The starting design is a 65-residue minibinder modelled against 6-carboxy-5,6,7,8-tetrahydropterin synthase from Acidobacteriota.

Target sequence: MKETSDKYKFEAAVQRPLSIVFRHPNGAWEGHDYLIEVVTERQGLDSFDVVMDFRELESHLDALLDPFRGKLLSDSGINDPIELAQHLARELEKQVPPPAQIKEINLIDGHQQRLTYRVGRG

Starting design: NPKALPMTPKALEVLEKALEALIKEKGHSPYLVKILALPDRFIVDVFFSGEPGPDQIIILAEDAQ

Backbone model:
Amino acid sequence: MKETSDKYKFEAAVQRPLSIVFRHPNGAWEGHDYLIEVVTERQGLDSFDVVMDFRELESHLDALLDPFRGKLLSDSGINDPIELAQHLARELEKQVPPPAQIKEINLIDGHQQRLTYRVGRG
Amino acid sequence: NPKALPMTPKALEVLEKALEALIKEKGHSPYLVKILALPDRFIVDVFFSGEPGPDQIIILAEDAQ
């Protein structure tokens, strides 16, 4: 038994690319080549269940991103990057087994640009 | 469309051994361990109180098989 591992807070992350275009209300187009990062968190780490099965999390993320790939984001009812992040967090949370939970979604756009949606836990 | 490296029992063993060695060197436990899973490696950032940044452990796919 690893008592010290129970003292650690773990974050686990996967990253998947997404290229999207937004249409602003003023009629302008905005395009982004994001690297979408999903960060999960939990206290402790057991022998065979890490914070999250990375392949499973990645697969769920890809399934959520696929409808947006190569399309206008507004065609899906999502109007801006924060709405996208909120959508991803809500849907991914359904797939994350306790005690892990979604901590944040990061939209990474080129060098040194990062938009973070941190999930509120009430 | 390469998939993230799986955290197999072997990969976990490698991580645990590296963490134990690092904790022994530091003399105290970290407060946060961050794991980023890439297709060919895990990047593990280990945070200790009183230090400006994390210590990093890299676990390559070939070492996790």

The binder's first strand pairs with a target strand, with binder V33, I35 and A37 making backbone hydrogen bonds to target K9, E11 and A13. Binder M7, I35, A37 and F42 gather around target F54, while binder I23, P30 and V33 rest against target Y8. The binder's N-terminal loop runs past target R16, R55 and E58.

Every structure here, and every gain, loss or lack of change, is computed rather than measured. Each round makes one binder mutation in the template, the best design so far.

## Round 1: Y31E

Y31, in the first strand, only grazes target K9. Replacing it with glutamate is predicted to boost binding, and Y31E enters the template. E31 is just as marginally in contact with K9, and binder K34 loses its salt bridge to target E11, so the contacts do not explain the gain.

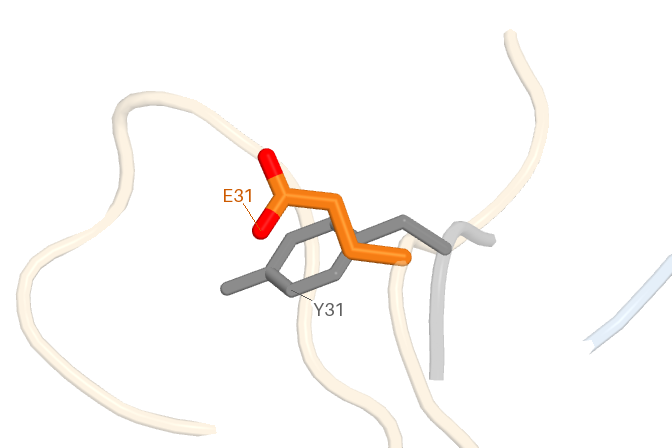
Y31E, with the old side chain in gray and the new in orange; target residues, blue in close-ups, are too distant to appear here. Throughout, dashed lines are the polar contacts of just the one model drawn; the discussion ignores those that don't recur across predictions.

## Round 2: I35K

I35, in the first strand, makes backbone hydrogen bonds to target E11 and A13 and lies against target F48 and F54. With lysine here, the modelled interaction gets much weaker, and I35 stays. No reliable bound arrangement emerges, probably because a charge is costly to bury beside aromatic rings.

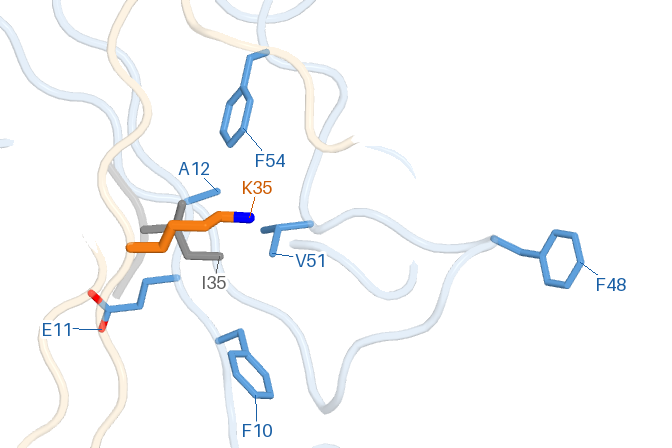
I35K among target F10, E11, A12, F48, V51 and F54.

## Round 3: P30S

P30, in the loop before the first strand, touches target Y8. Serine leaves predicted binding about the same and is not adopted. S30 still meets Y8; elsewhere, binder M7 picks up target V50 and binder L12 loses target F48. The proline ring appears dispensable.

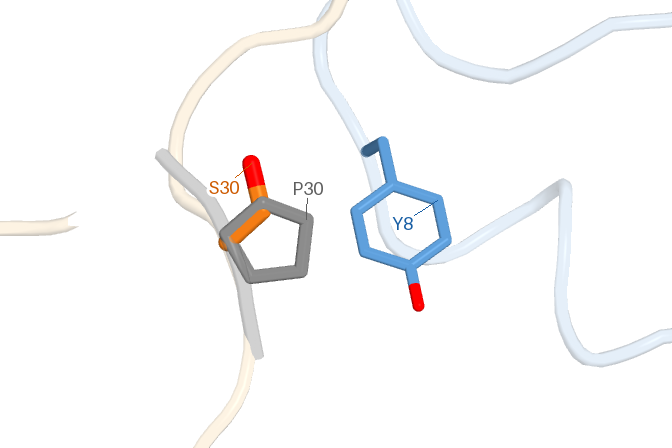
P30S beside target Y8.

## Round 4: L12V

L12, in the first helix, leans on target F48. The valine variant is expected to bind about as well, and the template keeps leucine. V12 also reaches F48, suggesting that either aliphatic side chain can serve.

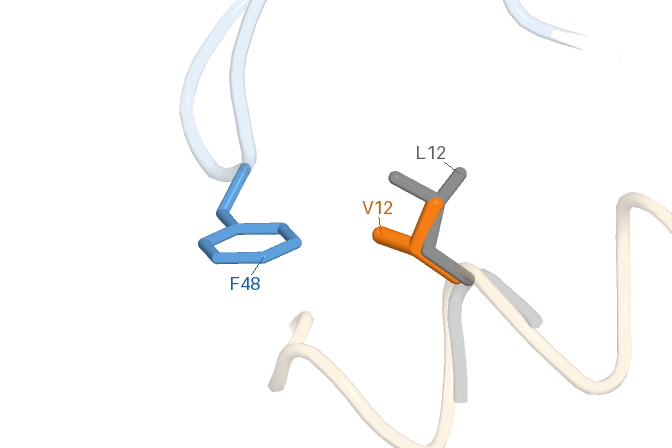
L12V next to target F48.

## Round 5: A4Y

A4, in the N-terminal loop, forms backbone hydrogen bonds with target R55 and E58. Tyrosine is predicted to diminish binding sharply and is discarded. The variant cannot be placed on the target with confidence. A bulky ring may not fit where the backbone comes so close to the target helix.

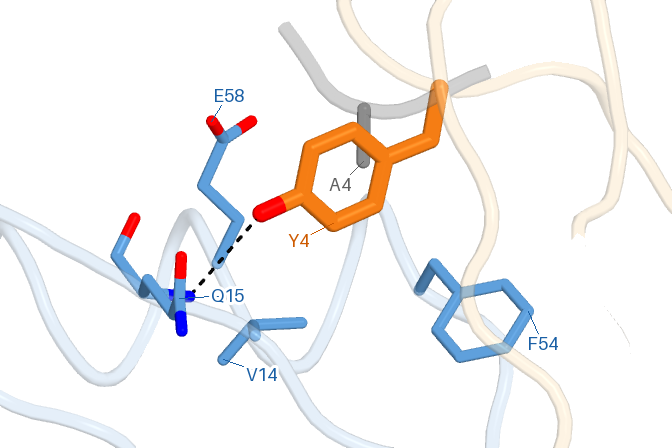
A4Y with target V14, Q15, F54 and E58.

## Round 6: K3R

K3, in the same loop, forms a salt bridge with target D62. The arginine variant is expected to be a stronger binder and becomes the template. In place of that bridge, R3 lies along target R55 and hydrogen-bonds to its backbone and to target S59. Binder L36 also gains target V14, while binder L12 loses target F48. Arginine's flat guanidinium group, with several hydrogen-bond donors, may hold the loop more firmly against the helix.

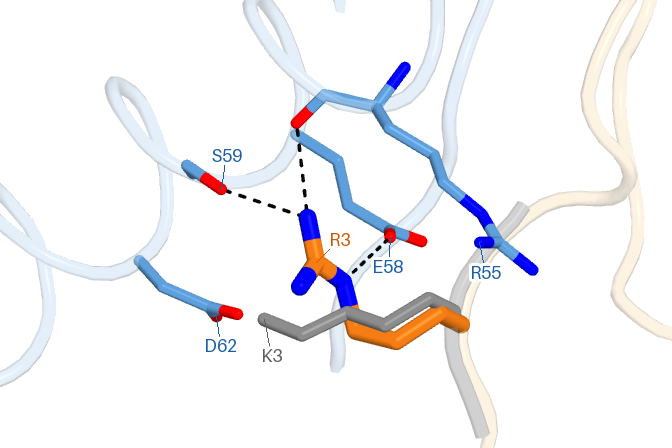
K3R near target R55, E58, S59 and D62.

## Round 7: A4E

Glutamate replaces A4, whose backbone still bonds to target R55 and E58. The modelled interaction gets far weaker, so alanine remains. There is no dependable bound structure to inspect. Crowding is plausible, as with tyrosine, and repulsion from target E58 could add to it.

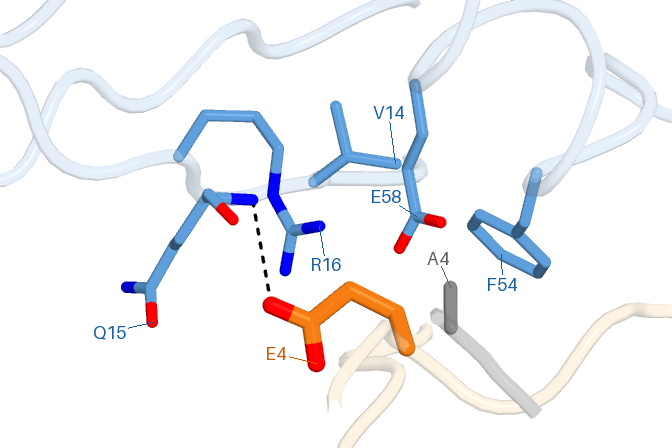
A4E with target V14, Q15, R16, F54 and E58.

## Round 8: L32V

L32, in the first strand, contacts target K9 and E11. Shortening it to valine is predicted to boost binding, and the mutation is carried forward. V32 touches only E11, so added contact is not the explanation. Beta-branched residues favor strand geometry, and valine may steady the segment that pairs with the target.

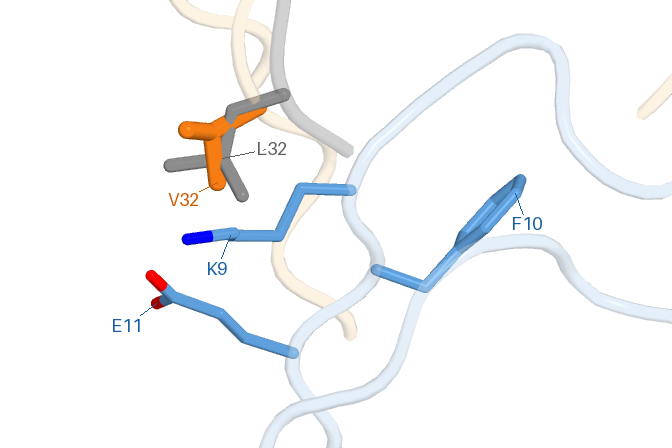
L32V opposite target K9, F10 and E11.

## Round 9: K34I

K34, in the first strand, rests on target E11 and now forms a salt bridge with target E37, close to the like charge of target R114. The isoleucine variant is expected to be a much weaker binder and is set aside. I34 retains only the E11 contact. Binder V33 loses target Y8 and binder L36 loses target V14, although binder R3 regains a hydrogen bond to target S59 and binder E16 reaches target M1. Losing the salt bridge probably outweighs any relief from repulsion.

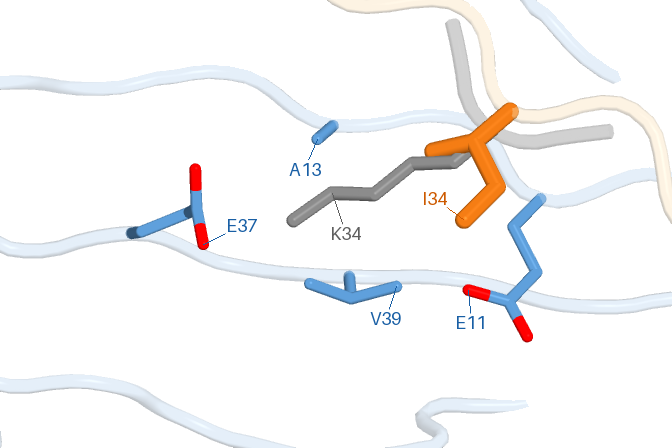
K34I facing target E11, A13, E37 and V39.

## Round 10: A4M

Methionine takes the place of A4, the loop residue bonded through its backbone to target R55 and E58. This is predicted to diminish binding greatly, and the template is unchanged. M4 touches target V14, F54, R55 and E58, but keeps its backbone hydrogen bond only to R55. The longer side chain may push the loop out of position, at a cost that extra contact cannot repay.

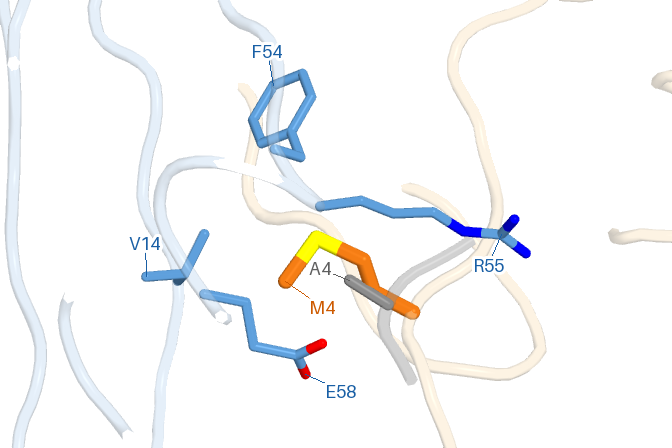
A4M among target V14, F54, R55 and E58.

## Round 11: A4W

This mutation puts tryptophan at A4, beside the backbone bonds to target R55 and E58. The modelled interaction gets much weaker, and A4 is retained. The variant's position on the target is uncertain. Since aromatic, acidic and flexible nonpolar replacements all fare badly, size is the likeliest common cause.

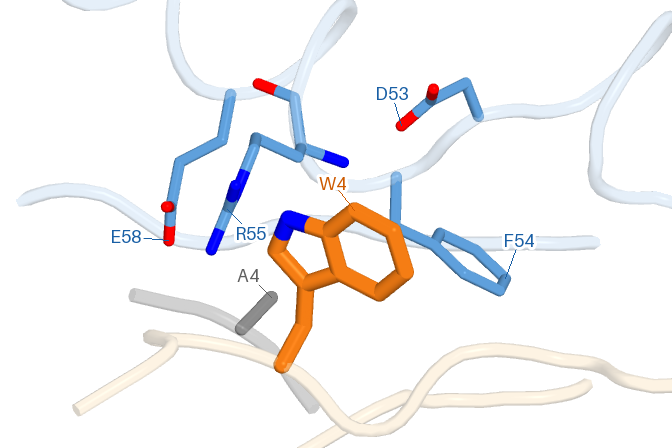
A4W with target D53, F54, R55 and E58.

## Round 12: D63E

D63, in the C-terminal loop, has no lasting contact with the target. Glutamate has essentially no predicted effect on binding and is not taken up. E63 likewise makes no persistent contact, as might be expected of a conservative change outside the interface.

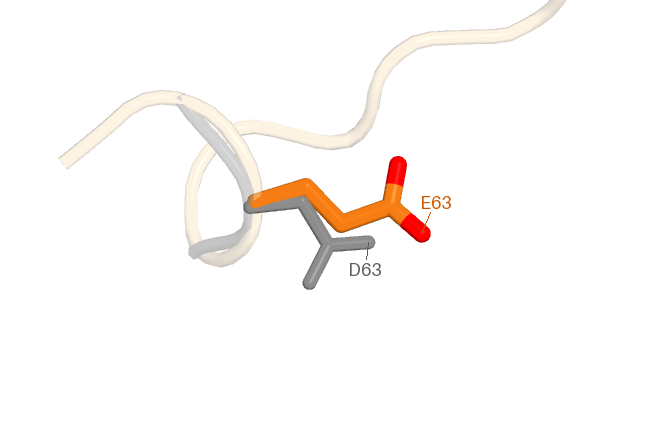
D63E, with no target residue near enough to be drawn.

## Round 13: L36Y

L36, in the first strand, lies across target A13, V14 and Q15. With tyrosine, the design is expected to be a far weaker binder, so leucine stays. Y36 touches only A13, binder A37 loses its backbone bond to that residue, and binder V33 leaves target Y8. Binder R3, L12 and K34 gain contacts with target S59, S47 and V39, respectively. The rigid ring seems to fit poorly and to loosen the end of the strand pairing.

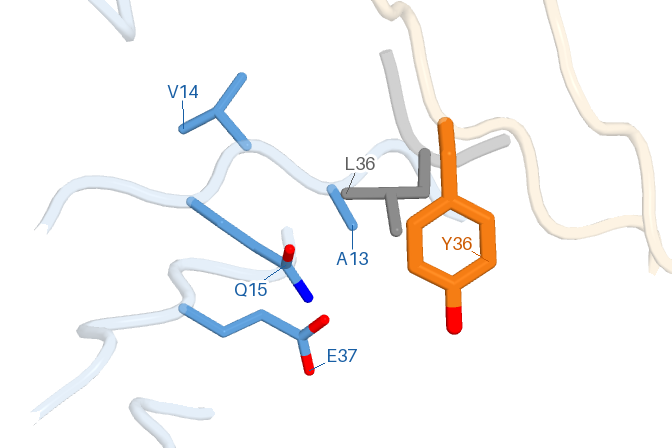
L36Y beside target A13, V14, Q15 and E37.

## Round 14: K34L

Leucine replaces K34, which touches target E11 and pairs with target E37. The mutation is predicted to diminish binding, though less severely than K34I, and is dropped. L34 keeps the E11 contact without a salt bridge, and binder V33 and L36 again lose target Y8 and V14, respectively. The shared pattern suggests that lysine's charge matters here.

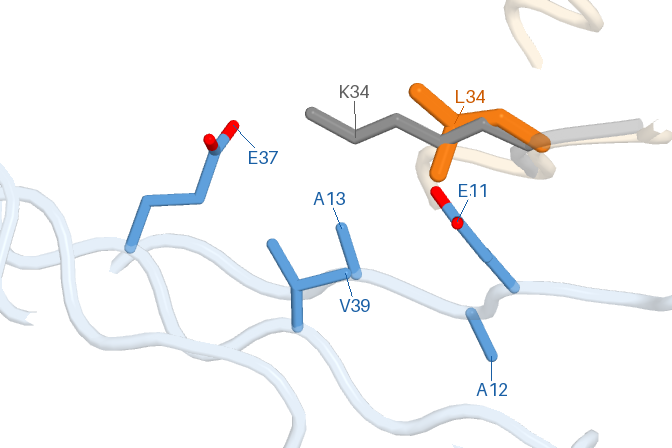
K34L facing target E11, A12, A13, E37 and V39.

## Round 15: I35V

In the current template, I35 bonds to the backbone of target E11 and A13 and contacts target F54. With valine, the modelled interaction holds roughly steady, and the template keeps isoleucine. V35 preserves all these contacts, so a smaller nonpolar, beta-branched residue appears sufficient.

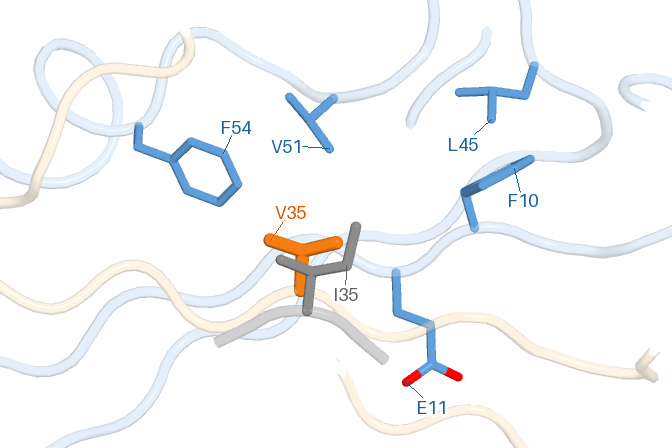
I35V among target F10, E11, L45, V51 and F54.

## Round 16: F42Y

F42, in the second strand, sits against target F54. Tyrosine is predicted to leave binding much as it is and is not carried forward. Y42 maintains the contact, suggesting that the ring does the work and the hydroxyl adds little.

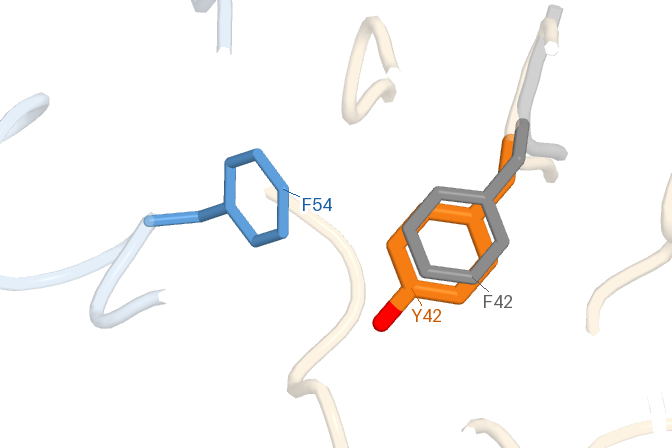
F42Y next to target F54.

## The final design and what the target favors

The best design combines Y31E, K3R and L32V and is expected to be a much stronger binder than the start.

Final design: NPRALPMTPKALEVLEKALEALIKEKGHSPEVVKILALPDRFIVDVFFSGEPGPDQIIILAEDAQ

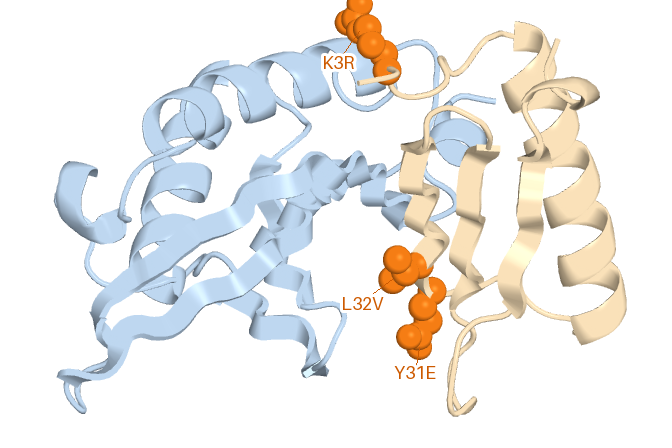
The final complex, with the target in pale blue, the binder in pale orange and the side chains that differ from the start as orange spheres.

The predictions favor a binder strand whose positions 33, 35 and 37 pair with the backbone of target K9, E11 and A13. Along it, they prefer valine to leucine at 32, lysine at 34 within reach of target E37, and leucine at 36 across target A13 to Q15. Glutamate is preferred to tyrosine at 31, for unclear reasons.

Target F54 anchors a nonpolar cluster of binder M7, A37, isoleucine or valine at 35, and phenylalanine or tyrosine at 42. In the binder's N-terminal loop, the predictions favor arginine at 3 against target R55 and a small residue, alanine, at 4, where the backbone bonds to target R55 and E58. Binder positions 12, 30 and 63 tolerate the modest changes tried. The changes to avoid, on these predictions, are larger side chains at 4, a charge at 35, nonpolar replacements at 34 and a bulky ring at 36.